# Nanobody design against an Actinomycetes VOC family protein

The target was a VOC family protein from Actinomycetes, possibly a single domain of it.

Target sequence: MNVQLQCVVLDCPDPALLARFYGELLGGEVDRPDRRWSLDADWSTVHPPSGPVLAFQRVPDHRPPSWPDPARPQQFHLDFGVPDPAAAGRRVLALGARLLSADEEERGWAVYADPAGHPFCLVREGVGGAEGAGGAEGAAVGEGANAGTAQGG

Starting nanobody, numbered sequentially along the chain: QVQLQESGGGLVQAGGSLRLSCAASGSSKTFVLMGWYRQAPGKQRELVAHSTDEGSTYYADSVKGRFTISRDNAKNTVYLQMNSLKPEDTAVYYCNAAIFPDDGRLVQYWGQGTQVTVSS

The two are predicted to dock like this:
Amino acid sequence: MNVQLQCVVLDCPDPALLARFYGELLGGEVDRPDRRWSLDADWSTVHPPSGPVLAFQRVPDHRPPSWPDPARPQQFHLDFGVPDPAAAGRRVLALGARLLSADEEERGWAVYADPAGHPFCLVREGVGGAEGAGGAEGAAVGEGANAGTAQGG
Amino acid sequence: QVQLQESGGGLVQAGGSLRLSCAASGSSKTFVLMGWYRQAPGKQRELVAHSTDEGSTYYADSVKGRFTISRDNAKNTVYLQMNSLKPEDTAVYYCNAAIFPDDGRLVQYWGQGTQVTVSS
Repeated sequence: MNVQLQCVVLDCPDPALLARFYGELLGGEVDRPDRRWSLDADWSTVHPPSGPVLAFQRVPDHRPPSWPDPARPQQFHLDFGVPDPAAAGRRVLALGARLLSADEEERGWAVYADPAGHPFCLVREGVGGAEGAGGAEGAAVGEGANAGTAQGG
Repeated sequence: QVQLQESGGGLVQAGGSLRLSCAASGSSKTFVLMGWYRQAPGKQRELVAHSTDEGSTYYADSVKGRFTISRDNAKNTVYLQMNSLKPEDTAVYYCNAAIFPDDGRLVQYWGQGTQVTVSS
């Protein structure tokens, strides 16, 4: 079986705003003409230099997640590997992100909300990325469960 | 050892104004983020406003146009000017600050809170 992850879709109230946020973060092209993804005004895309297309779908009455509140759960959780978490953190805050959980336990990552409220992590280097732990960069192995589930830091 | 000290809370009639201040001590570095959260009885703590050290600001929809955040980076102090206050603004207001003290690890700190009560 040969399966490719082509696109990840984010629900939001303002697709253009969210596409611009991720376009600035990833260095990707916003709304590149593409038969598969260029639909209409309720839809925007970012084609990053690598990885799948991010698509942003307007949802009427969008109710943002309130991570880590289980009554308003995340739609999903993106982890971004970055060489310099301080520089990346300053950049996403300047672009309109909000801090959700600081790096209280020296795990090498912090949790932010994008402008639509979706949580994401900035993780040093992207090593070990699935857990968001930064465990490979010299943090103790013992990682990852908190990145997507708990406020415990 | 970072400490945040809030001041400026109190009792005010609806339509009035208050100005909150929060001074950070115990760090020579500039905080990347300073801001205000609030928590009303029986509700979850919510972000009210924040300001980055480069001047970007965020406001919750419920306070836009009425509240103004500002900061003095030289004094590590953040202010919240609250105008046209409403009874629903009644809450404990908490100062919050975040900093990259080393290794790019983002750390945040909280004040003890200051009560704002808006009477109708």

All structures and binding outcomes here were computed, and none was tested experimentally.

## Trial 1

The binder's serine 56 was changed to valine and glutamine 108 to arginine. Ser56 (CDR2) had grazed target Ala94, and Gln108 (CDR3) had rested against target Ala102. Predicted binding improved, and this design replaced the start as the reference.

Val56 packed on Ala94, while Arg108 formed a salt bridge with target Glu104 and hydrogen bonds to it and to the target's Leu100 backbone. Either the nonpolar contact or the charge pairing could have helped.

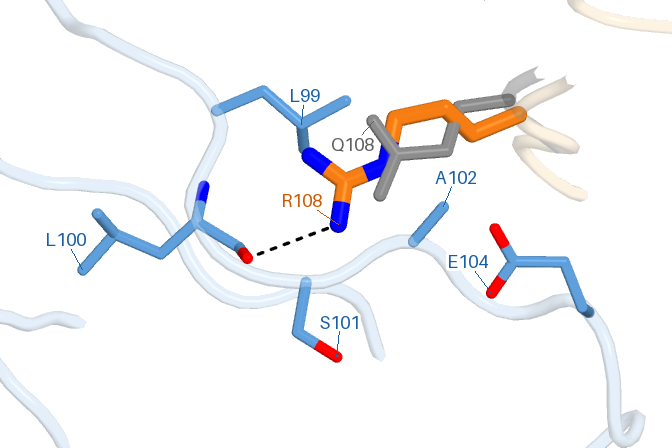
Glutamine 108 to arginine near target Leu100, Ala102 and Glu104, with the old side chain gray, the new one orange and target residues blue. Only one of the repeated predictions is pictured each time, with dashes for its possible hydrogen bonds; the text counts only contacts that most of the models share.

## Trial 2

Binder tyrosine 58 became threonine and phenylalanine 100 became leucine. Tyr58 (CDR2) had lain against target Arg98, and Phe100 (CDR3) against target Pro85, Ala86, Gly89 and Arg90. Computed binding went down sharply.

The variant could not be placed reliably on the target. Both edits removed a broad aromatic face, and either loss may have mattered.

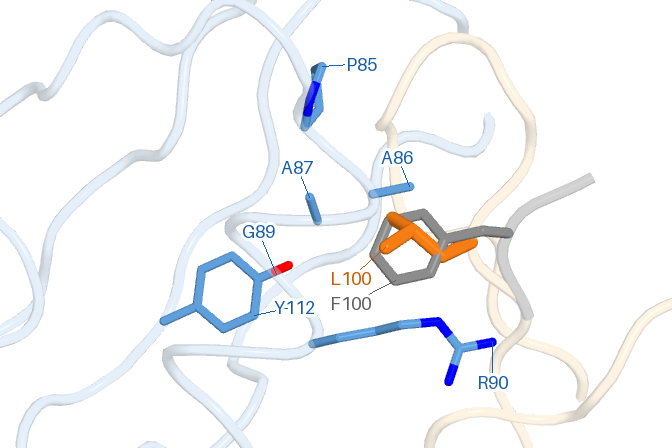
Phenylalanine 100 to leucine near target Pro85, Ala86, Gly89 and Arg90.

## Trial 3

This trial changed binder leucine 33 to isoleucine and arginine 108 to lysine. Leu33 (CDR1) had touched target Leu99, and Arg108 had bonded to target Leu100 and Glu104. Predicted binding was greatly reduced.

No dependable complex emerged. Both edits look conservative, but isoleucine branches closer to the backbone, and lysine offers fewer hydrogen bonds than arginine.

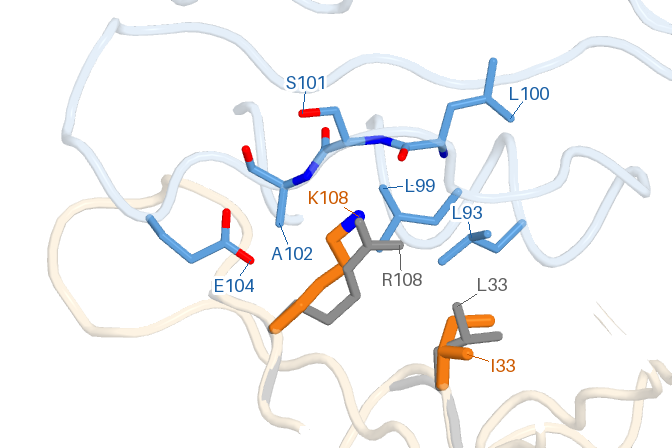
Leucine 33 to isoleucine and arginine 108 to lysine near target Leu93, Leu99, Leu100 and Glu104.

## Trial 4

Binder threonine 52 went to isoleucine and leucine 106 to phenylalanine. Thr52 (CDR2) had contacted target Leu93. Leu106 (CDR3) had sat against target Leu99, Ala110 and Tyr112, with a backbone hydrogen bond to target Asp103. Computed binding dropped far below the reference.

The binder's placement was uncertain. Added bulk at either site may have hindered the fit.

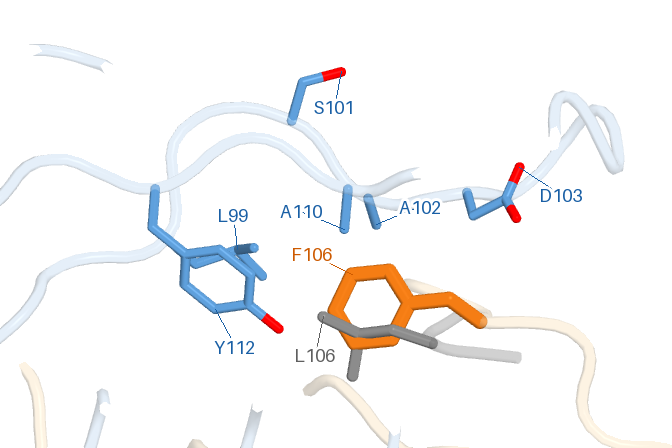
Leucine 106 to phenylalanine near target Leu99, Ala110 and Tyr112.

## Trial 5

The only edit was binder threonine 52 to methionine, at the contact with target Leu93. Predicted binding was heavily reduced.

The model found no convincing pose, so contacts offered no explanation. Methionine was unfavorable in this particular background.

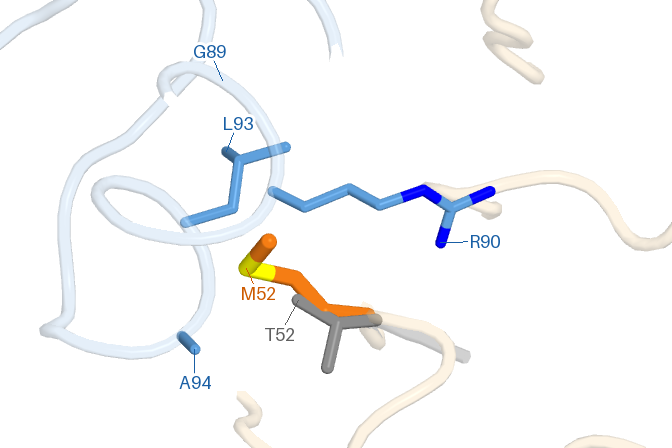
Threonine 52 to methionine near target Arg90, Leu93 and Ala94.

## Trial 6

Binder proline 101, a CDR3 residue with no consistent target contact, was changed to leucine. Computed binding went up by a large margin, making this the reference.

Leu101 made no consistent contact either. Binder Val107 and Arg108 gained packing on target Glu104 and Ala102, respectively, while binder Arg105 lost a hydrogen bond and Leu106 lost target Ala110. Removing proline's backbone constraint may have let the loop settle better.

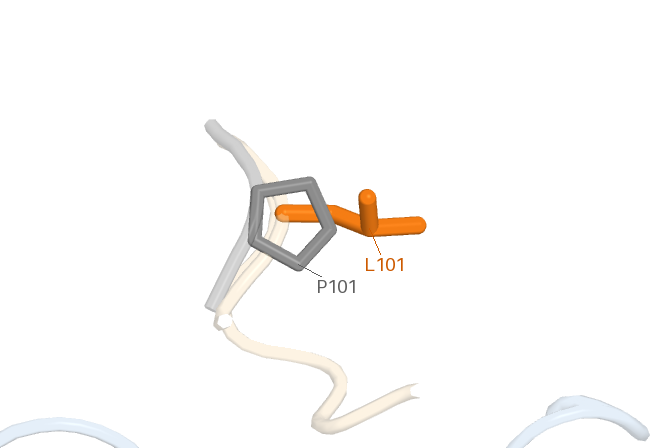
Proline 101 to leucine, with no target residue close enough to be drawn.

## Trial 7

Binder leucine 106, which had packed on target Leu99 and Tyr112, became asparagine. Predicted binding was reduced.

Asn106 touched target Ala102 and added a hydrogen bond to the target's Asp103 backbone, but left Leu99 and Tyr112. Binder Arg108 also lost its salt bridge. The extra hydrogen bond apparently did not repay the lost hydrophobic packing and charge pair.

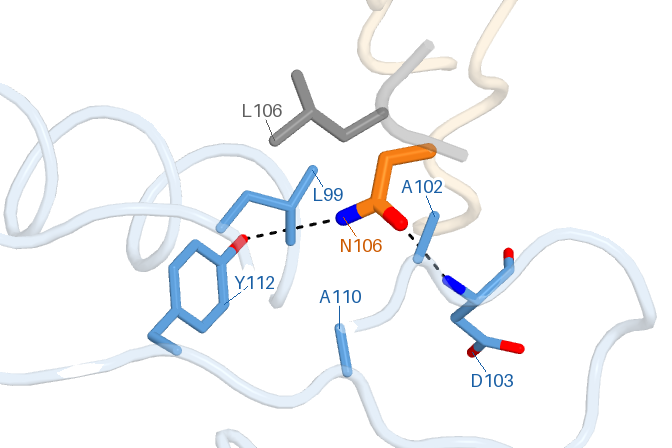
Leucine 106 to asparagine near target Leu99, Asp103 and Tyr112.

## Trial 8

Binder arginine 108 was changed to proline. Arg108 had packed on target Leu99 and Ala102 and held target Glu104 through a salt bridge and a backbone hydrogen bond. Computed binding went down.

Pro108 touched Ala102 and Glu104 but made neither bond, and binder Leu106 lost target Tyr112. Proline has no charge or backbone NH, which probably contributed.

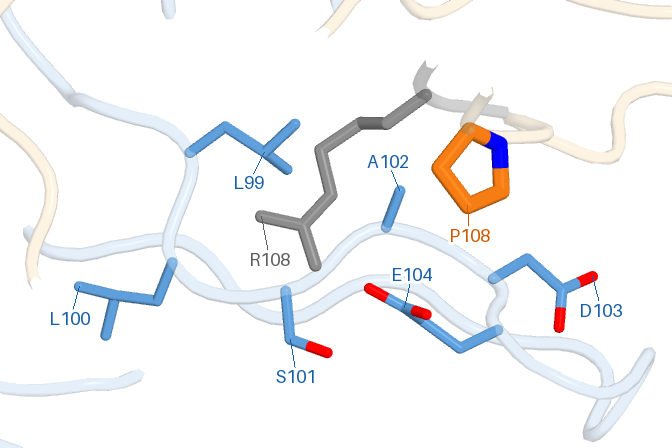
Arginine 108 to proline near target Leu99, Ala102 and Glu104.

## Trial 9

The binder edits were tyrosine 58 to lysine and glycine 104 to isoleucine. Tyr58 had covered target Arg98, while Gly104 (CDR3) had only brushed target Pro85, Ala86 and Arg124. A steep fall in computed binding followed.

No reliable arrangement was found. Lysine may have been repelled by Arg98, or isoleucine may have strained a loop shape that needed glycine.

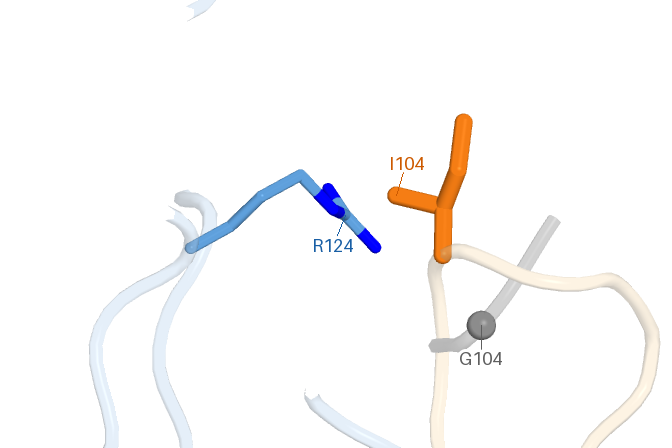
Glycine 104 to isoleucine near target Arg124.

## Trial 10

Binder leucine 33 became valine and arginine 105 became glycine. Leu33 had contacted target Leu93 and Leu99. Arg105 (CDR3) had packed on target Asp103 and formed a salt bridge with target Glu106. Predicted binding was much reduced.

The modelled complex was too uncertain to interpret. Valine might fall short of the two leucines, while glycine removed a positive charge beside an acidic loop.

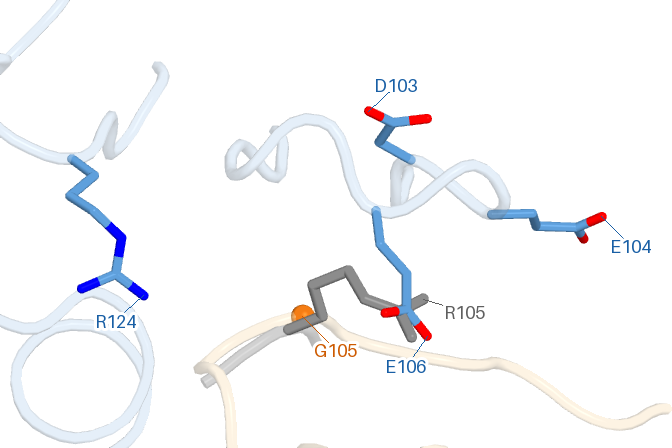
Arginine 105 to glycine near target Asp103, Glu104 and Glu106.

## Trial 11

Binder threonine 52, against target Leu93, went to tyrosine, and tyrosine 58, against target Arg98, went to tryptophan. Computed binding went down substantially.

Tyr52 reached target Leu93 and Ala94, and Trp58 stayed on Arg98, but binder Leu33 lost Leu93. The larger rings may have disturbed neighboring packing, though the contacts hardly explained so large a drop.

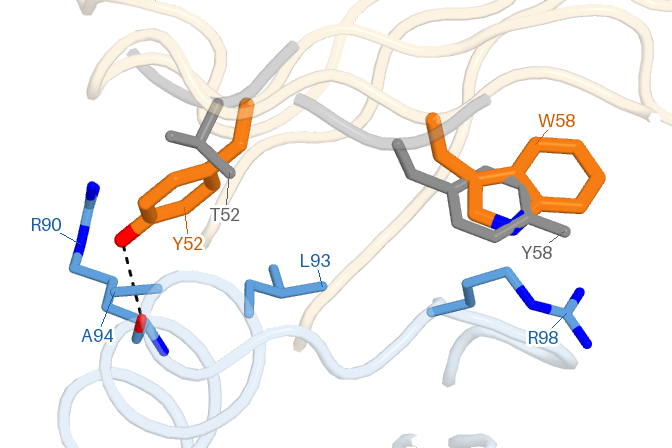
Threonine 52 to tyrosine and tyrosine 58 to tryptophan near target Leu93, Ala94 and Arg98.

## Trial 12

Binder aspartate 103 was changed to serine and leucine 106 to phenylalanine. The aspartate (CDR3) had sat near the like-charged target Glu106, its backbone hydrogen-bonded to target Arg124. Leu106 had touched target Leu99 and Tyr112. Predicted binding was reduced.

Ser103 only skimmed Arg124. Phe106 kept leucine's contacts and added target Leu93 and Ala110, while binder Arg108 lost Leu99. Broader packing and the removal of a like charge were not enough, and the cause remained unclear.

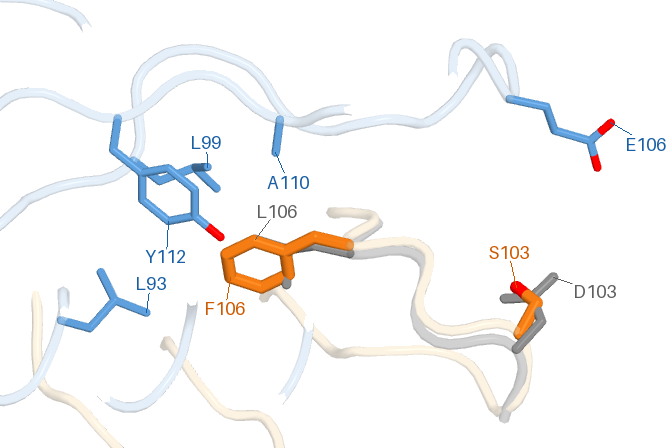
Aspartate 103 to serine and leucine 106 to phenylalanine near target Leu99, Glu106 and Tyr112.

## Trial 13

This trial changed binder phenylalanine 100 to tyrosine and arginine 105 to glycine. Phe100 had lain on target Ala86, Gly89 and Arg90, and Arg105 had paired with target Glu106. Computed binding fell a long way.

There was no trustworthy pose. As in trial 10, losing the positive charge was a plausible cause, but tyrosine's added hydroxyl could also have interfered.

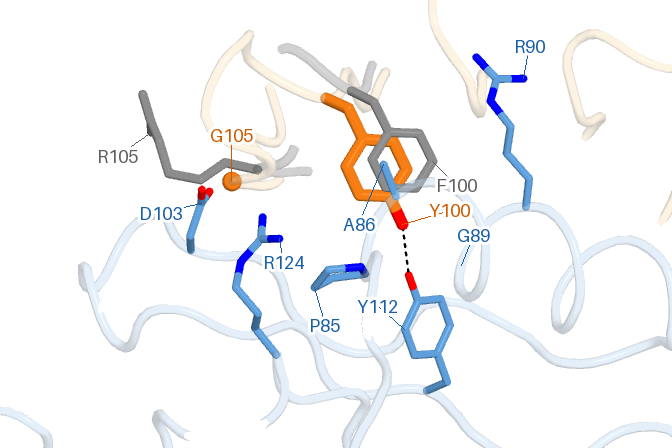
Phenylalanine 100 to tyrosine and arginine 105 to glycine near target Ala86, Arg90 and Asp103.

## Trial 14

Binder threonine 52 became methionine and arginine 105 became lysine. Thr52 had touched target Leu93, and Arg105 target Asp103 and Glu106. Predicted binding improved, and the variant became the reference.

The pose shifted. Met52 spread across target Arg90, Leu93 and Ala94, Lys105 formed a salt bridge with target Glu104, and binder Arg108 now paired with target Glu105. Methionine had fared poorly in trial 5, so its fit probably depended on Leu101, Lys105 or both.

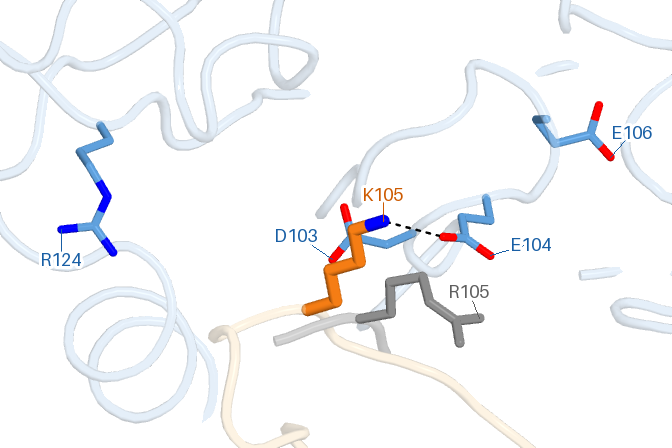
Arginine 105 to lysine near target Asp103, Glu104 and Glu106.

## Trial 15

Binder methionine 52 went to phenylalanine and arginine 108 to leucine. Met52 had covered target Arg90, Leu93 and Ala94, while Arg108 had bonded to target Glu105 and the Leu100 backbone. Computed binding went down markedly.

The binder found no well-defined position. A rigid ring may have fitted less readily than methionine, and leucine could form neither of arginine's side-chain bonds.

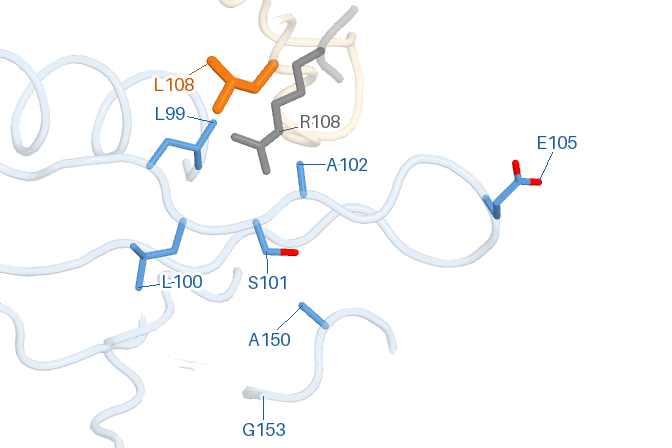
Arginine 108 to leucine near target Leu100, Ala102 and Glu105.

## What the predictions favor

The best design came from trial 14 and carried Met52, Val56, Leu101, Lys105 and Arg108. Its predicted binding was far better than the start's, with moderate confidence in the interface.

Final sequence: QVQLQESGGGLVQAGGSLRLSCAASGSSKTFVLMGWYRQAPGKQRELVAHSMDEGVTYYADSVKGRFTISRDNAKNTVYLQMNSLKPEDTAVYYCNAAIFLDDGKLVRYWGQGTQVTVSS

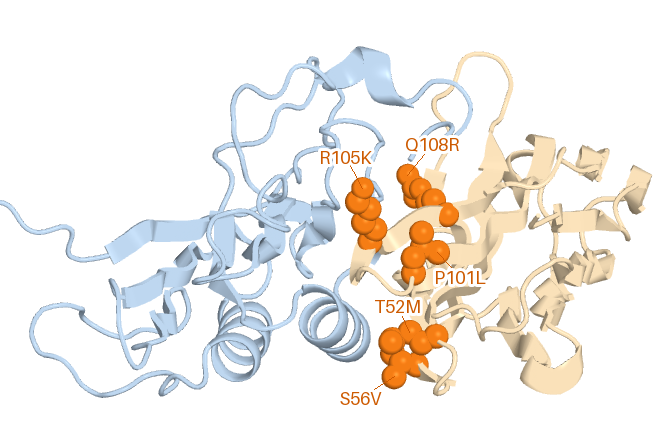
The final complex, with the target pale blue, the binder pale orange and side chains that differ from the start as orange spheres.

The predictions favored nonpolar cover for the target's helical surface and adjoining strands. Binder Phe100 lay on Ala86, Gly89 and Arg90, Leu33 on Leu93 and Leu99, and Leu106 on Leu99 and Tyr112. Binder Val56 and, in the right background, Met52 covered Ala94. The target's arginines met binder Asp53, in a salt bridge with Arg90, and Leu47, His50 and Tyr58, packed around Arg98.

At the target's acidic loop, the predictions favored positive side chains at binder positions 105 and 108, with backbone hydrogen bonding from 106. They also preferred leucine to proline at binder position 101, just outside the contact surface.

The clearest binder edits to avoid were asparagine at 106 and proline at 108. Aromatic rings at 52, glycine at 105 and replacements for Leu33, Tyr58 or Phe100 also fared poorly, but were tested only in pairs, so those warnings are tentative.